The target is a MerR family transcriptional regulator from Burkholderiales.

Target sequence: MSVQITETIWLNNDEVCSLQHVAAVSGLSEADVMDLVETGVLAPVSGESTSSMFYTECIVVARKARRLRDDFELNADGVALVLNLLRRVDALESELLGLRPKHSSRPPLK

Starting minibinder: SNAEEAARRNRPHPLIGIMTFAADPDASEKDVNKFVDDVINVYKKYLKKVKIDVGKKPGKIRMDGKFERSDNTADKILADVKKVVAAAN

Structure prediction before any mutation:
């Protein structure tokens, strides 16, 4: 299989970034990012500044939103619904892992 | 007690890792899935609480992850991912 790395981005979650940066790295317009804010998919850091600032983890969510929109041809409401359900699934899976003994090693480490 | 204090001062910070690959559009699903699994195993070798969103299209693989970072290991991860890429070629 022919495969090459084309992009590598490492971000600390403690950093904040502008609306423009979120849009640029996620491949969305600024209006698209603001639609995600209106639907509750993204939340700005405080909302009190005249420019919206976001935690860098918002980039991961925004990129997933773009992928869902493009891959499944969902409108904004459909994207928000799927992301909300995925967030709920993640929360439930985390609760289930908290009920099991924790593994210190990853499966198939030998 | 001293280990607990050290852990509080050095608590894990979340790390966002985004990695994108160009791939042969005609690559088999099995080959793509094996490559993705091999890359995930590189992340799991170095990082805790690995959650990776994988996007696959003909010719493109996107791996967007949120991790619990324990050390500065990004260079080691990249070096090992480059080995996985070389092995897939």

None of these binders has been made or tested; all structures and binding effects are computed predictions.

## Design 1: F21S

Q: The binder's F21, on strand 1, rests against target V3, Q4 and I5. Is there any binding benefit from F21S?

A: None. It is a large predicted liability, and the binder can no longer be placed reliably. Serine is probably too small and polar to cover this greasy patch.

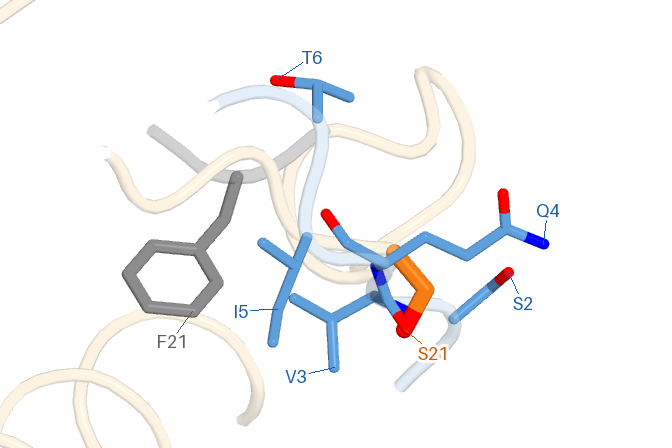
F21S overlaid on the earlier pose, with the old side chain gray, the new one orange and target S2 through T6 blue. Dashes in these pictures mark polar contacts in a single prediction; the discussion ignores those that don't recur across predictions.

## Design 2: A27L

Q: A27, in a binder loop, touches target M1. Does A27L make this a weaker binder?

A: No, predicted binding is about the same. Leucine still touches M1, while binder F35 and A88 lose their contacts with it, perhaps offsetting any gain. The starting design remains the current lead.

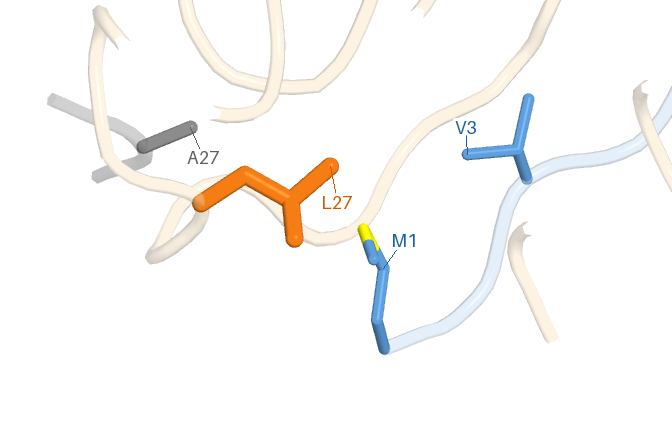
A27L beside target M1 and V3.

## Design 3: I18P

Q: On binder strand 1, I18 pairs its backbone with target I9 and leans on target R63. Does I18P reduce affinity?

A: Yes, predicted affinity falls sharply, and no dependable binding arrangement emerges. Proline lacks a backbone NH and distorts strands, so it likely breaks the pairing.

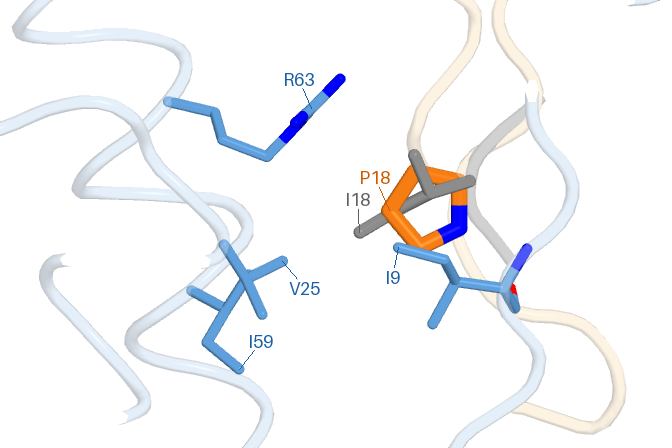
I18P overlaid on the earlier pose, with target I9, V25, I59 and R63.

## Design 4: D53G

Q: D53, on binder strand 2, touches target K64 and forms a salt bridge with target R67. Does D53G help, hurt or make no difference?

A: It hurts predicted binding and leaves the binder's placement uncertain. Glycine removes a negative charge facing a positive surface, and its flexibility may also loosen the strand.

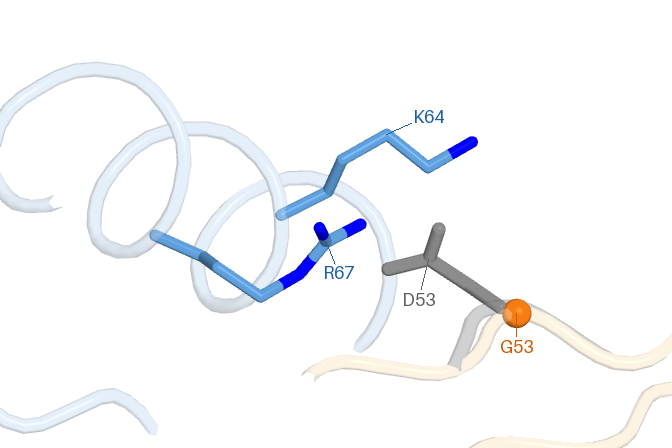
D53G overlaid on the earlier pose, near target K64 and R67.

## Design 5: F21M

Q: The ring of binder F21 covers target V3, Q4 and I5. Does binding gain anything from F21M?

A: No, the swap is a predicted liability, with no trustworthy model of the complex. Methionine is hydrophobic, but its flexible chain probably replaces a broad, rigid ring poorly.

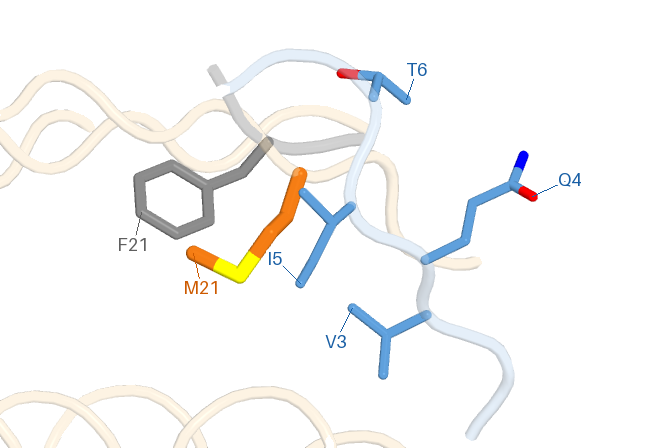
F21M with target V3, Q4, I5 and T6.

## Design 6: R69M

Q: R69, on binder strand 3, only grazes target N12. Does R69M weaken binding?

A: No, predicted binding is stronger, and this becomes the current lead. Methionine brushes target W10, binder M19 gains contact with target T8 and W10, and binder I16 reaches target N13. Binder R62 is no longer close to the like charges of target R63 and R66, though binder D53 loses its salt bridge. A nonpolar neighbor may suit W10, but the direct contact is slight, so the gain could be indirect.

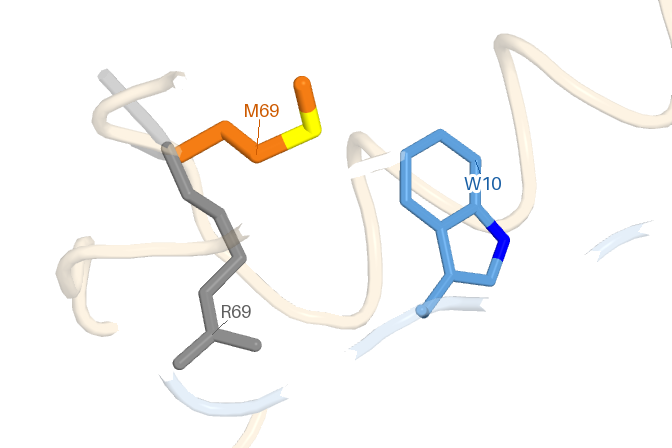
R69M near target W10, with the old binder overlaid on the new pose.

## Design 7: I18K

Q: Binder I18 lies against target R63 while its backbone bonds to target I9. Does I18K lower affinity?

A: Yes, modelled affinity drops steeply. The backbone pairing survives, but the R63 contact goes, and binder I16 loses its packing against target L11 and V60. Lysine is probably repelled by the arginine, whose nonpolar stem isoleucine can rest on.

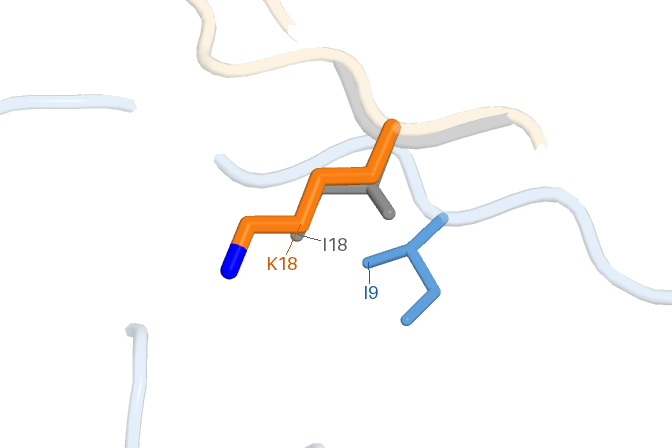
I18K beside target I9, with the old binder overlaid on the new pose.

## Design 8: P14T

Q: P14, on binder strand 1, shares a backbone hydrogen bond with target N13. How does P14T rate: helpful, harmful or neutral?

A: Helpful, by prediction, so it joins R69M in the current lead. Threonine keeps the bond and also nestles against N13. Binder M69 settles onto target W10 as binder L15 leaves it. The likely reason is that threonine suits a strand better than proline does.

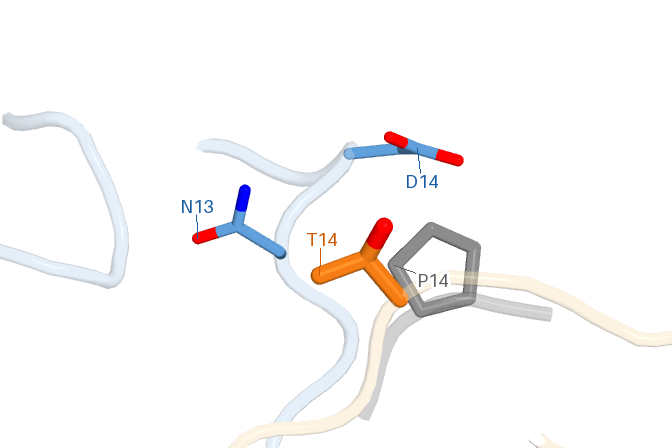
P14T with target N13 and D14.

## Design 9: A74E

Q: A74, on binder helix 3, sits against target W10. Any binding benefit from A74E?

A: None; the predicted cost is large. Glutamate still touches W10, but binder M69 loses its hold on that ring. A longer, charged side chain probably disrupts the nonpolar pocket around the tryptophan.

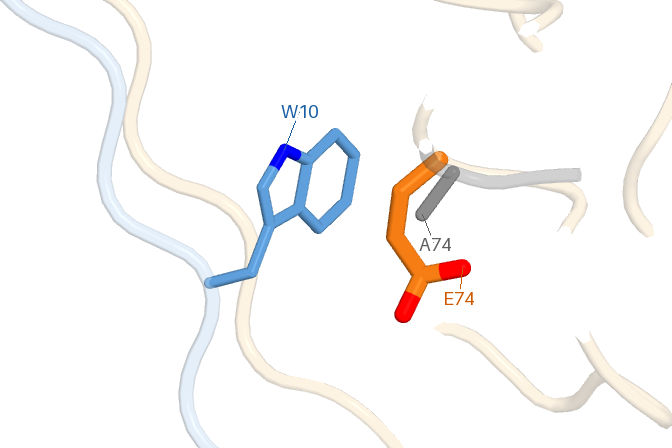
A74E next to target W10.

## Design 10: D64L

Q: D64, on binder strand 3, makes only glancing contact with target R67. Is the binder weaker with D64L?

A: Yes, it is predicted to be far weaker, although leucine gains contact with target V60. The contacts do not explain this well; losing an acid near the target's basic helix may be responsible.

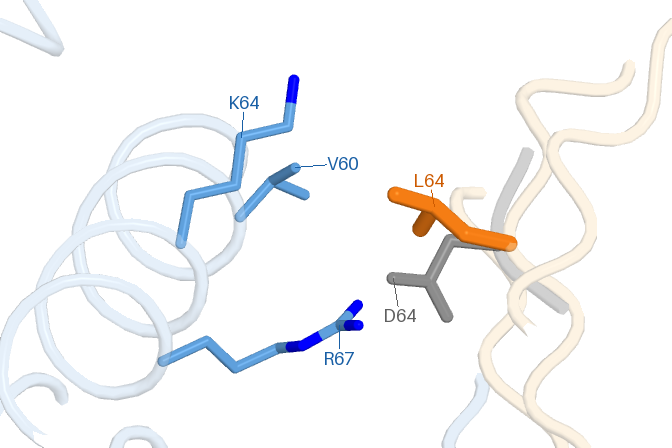
D64L with target V60, K64 and R67.

## Design 11: M19K

Q: M19, on binder strand 1, lies across target T8 and W10. Does M19K reduce affinity?

A: Yes, it greatly reduces computed affinity. Lysine keeps the T8 contact but loses W10, suggesting that the ring needs a nonpolar partner here.

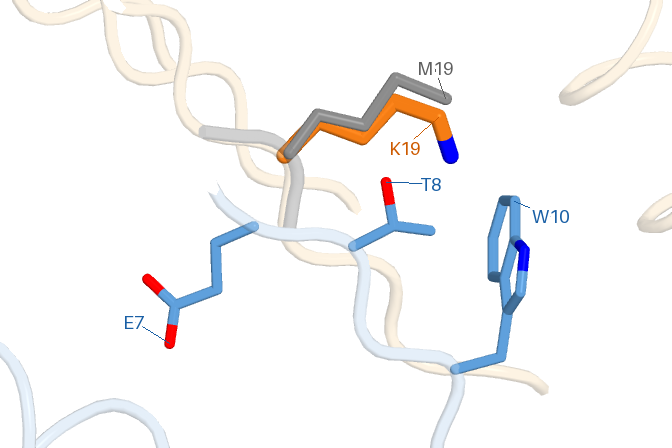
M19K with target E7, T8 and W10.

## Design 12: I16V

Q: I16, on binder strand 1, pairs its backbone with target L11 and touches target L11, T56, E57 and V60. Is I16V a help, a hindrance or neither?

A: A hindrance to predicted binding. Valine keeps the backbone bond and the contacts with T56 and E57, but seems too short to reach L11 and V60.

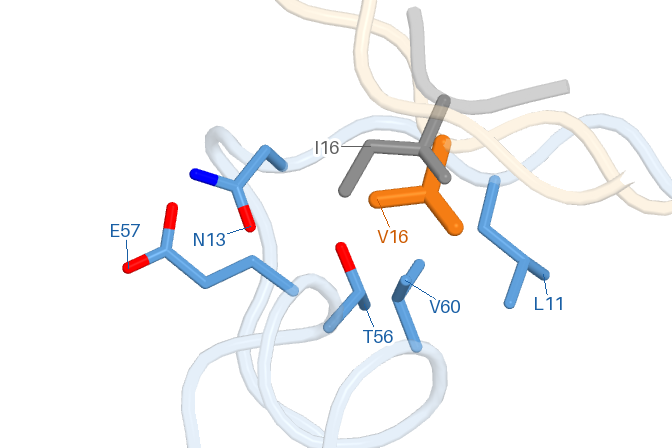
I16V among target L11, N13, T56, E57 and V60.

## Design 13: T20R

Q: T20, on binder strand 1, hydrogen-bonds with target T6 and E7, largely through the backbone. Does T20R bring any binding benefit?

A: None. It is a severe predicted liability, and the binder finds no convincing position. Arginine may be too bulky here, and may also be repelled by nearby target R63.

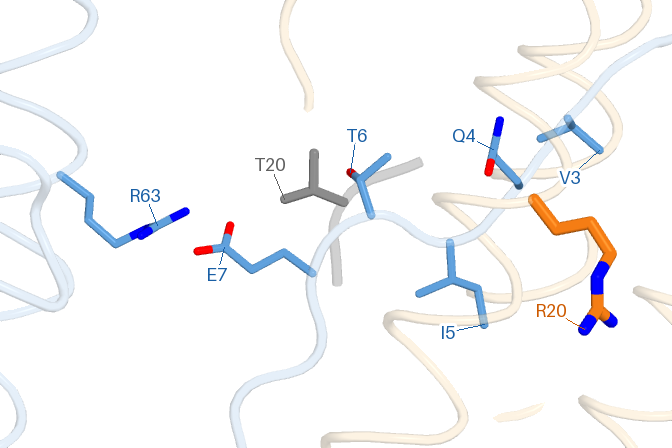
T20R overlaid on the earlier pose, with target V3 through E7 and R63.

## Design 14: R62E

Q: R62, on binder strand 3, presses against target R67, another positive residue. Does R62E make the binder weaker?

A: No, it is predicted to bind more strongly, and the swap enters the current lead. Glutamate forms salt bridges with target R63, R66 and R67. Elsewhere, binder K51 gains a bridge to target D90, while binder K57 loses its bridge to target D71. Turning repulsion into attraction most likely explains the gain.

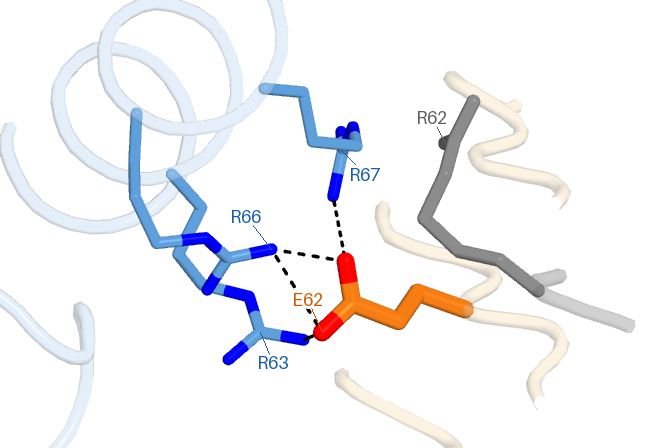
R62E with target R63, R66 and R67.

## Design 15: I16Y

Q: Binder I16 now touches target N13, T56, E57 and V60, with its backbone bonded to target L11. Does I16Y cut affinity?

A: No, expected affinity stays much as it is. Tyrosine adds a hydrogen bond to N13 but loses T56, and binder K66 loses its salt bridge with E57. These changes may cancel out, and the current lead keeps isoleucine.

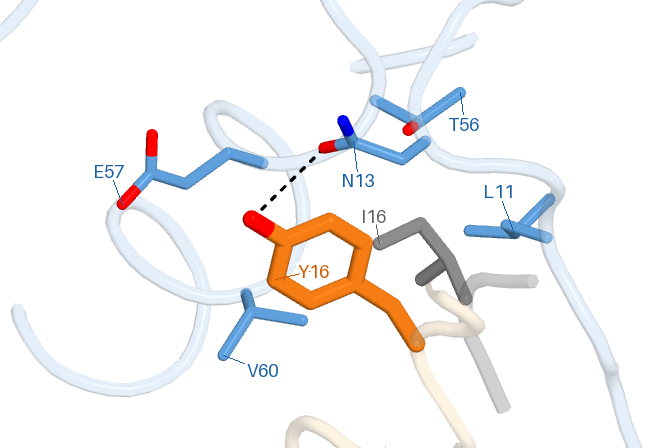
I16Y among target L11, N13, T56, E57 and V60.

## Design 16: V85I

Q: V85, on binder helix 3, meets target V3 and I5. Does V85I help, hurt or do neither?

A: It is neutral in the prediction and is not kept. Isoleucine holds those contacts and adds target Q4, but valine probably covers the nonpolar surface well enough already.

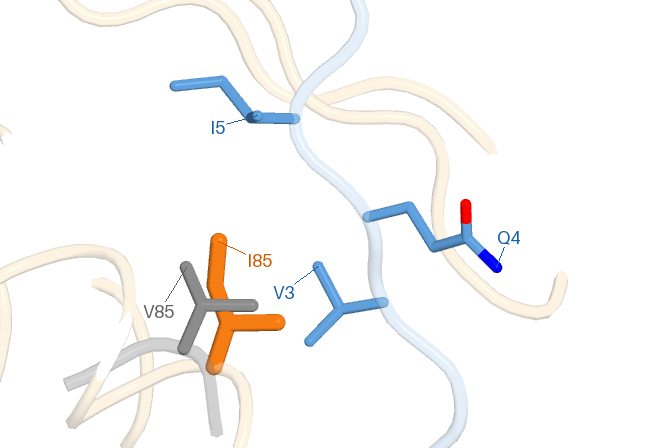
V85I beside target V3, Q4 and I5.

## Design 17: A22T

Q: A22, on binder strand 1, pairs its backbone with target Q4. Is there a binding advantage to A22T?

A: No benefit and no harm are predicted, so alanine stays. Threonine keeps the pairing and touches target T6, while binder A23 reaches target V3. The backbone seems to matter most here.

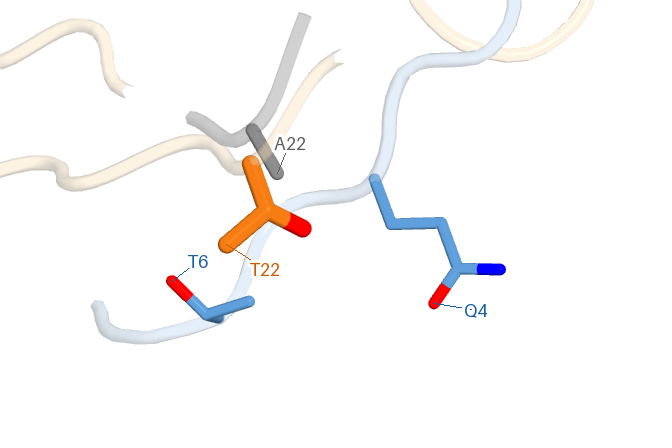
A22T with target Q4 and T6.

## Design 18: T20S

Q: Binder T20 holds target T6 and E7 through backbone hydrogen bonds. Does T20S weaken the binder?

A: No, modelled binding is essentially unchanged, and threonine stays. Serine keeps those bonds and adds others to target E7 and R63, while binder I16 loses touch with target V60. Given the arginine result, small size probably matters more than extra hydrogen bonds.

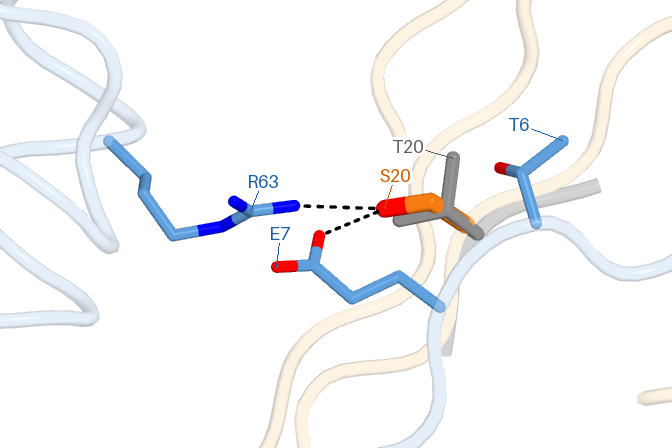
T20S near target T6, E7 and R63.

## Design 19: F21Q

Q: Binder F21 still lies over target V3, Q4 and I5. Does F21Q reduce affinity?

A: Yes, predicted affinity drops heavily, and the bound arrangement becomes uncertain. Polar glutamine and serine both cost a great deal and methionine less, suggesting that this patch needs a large hydrophobic partner.

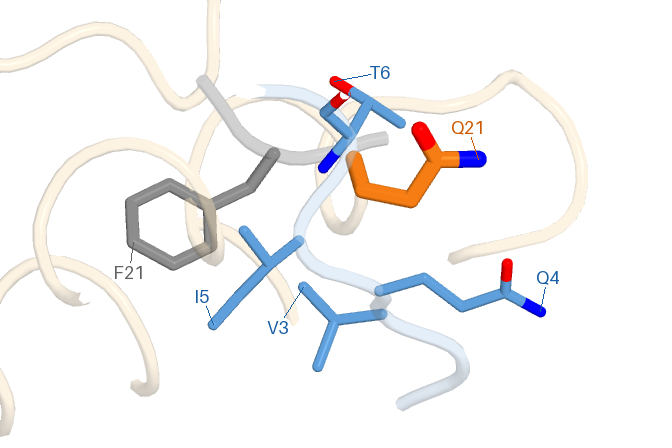
F21Q overlaid on the earlier pose, with target V3, Q4, I5 and T6.

## The best design and what the target wants

The best design carries P14T, R62E and R69M. It is predicted to bind far better than the start, and its interface is modelled with confidence.

Final sequence: SNAEEAARRNRPHTLIGIMTFAADPDASEKDVNKFVDDVINVYKKYLKKVKIDVGKKPGKIEMDGKFEMSDNTADKILADVKKVVAAAN

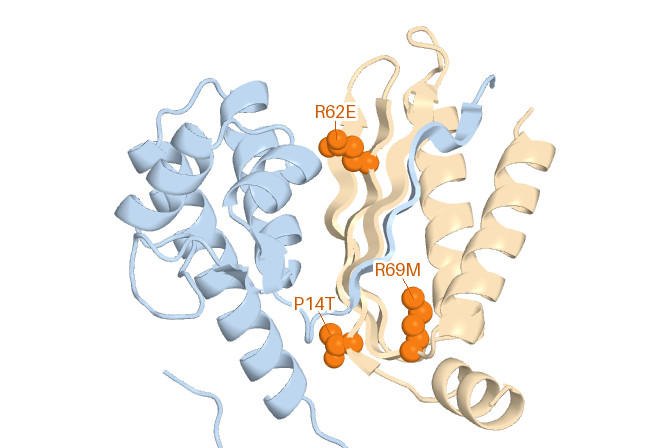
The final complex, with the target pale blue, the binder pale orange and side chains that differ from the start as orange spheres.

The predictions favor a binder strand, positions 14 to 22, that pairs with the target's backbone from Q4 to N13. Along it they prefer threonine over proline at 14, something larger than valine at 16, nonpolar side chains at 18 and 19, a small residue at 20 and phenylalanine at 21.

They also favor a nonpolar pocket for target W10, formed by binder M19, Y43, F67, M69 and A74, and acids at binder positions 53, 62 and 64 facing target R63, K64, R66 and R67. Extra bulk at binder positions 22, 27 and 85 makes little predicted difference.

In the binder, the predictions argue against proline in the pairing strand, positive charge at 18 to 20, polar residues at 21, charge beside target W10, and removing acids opposite the target's basic helix.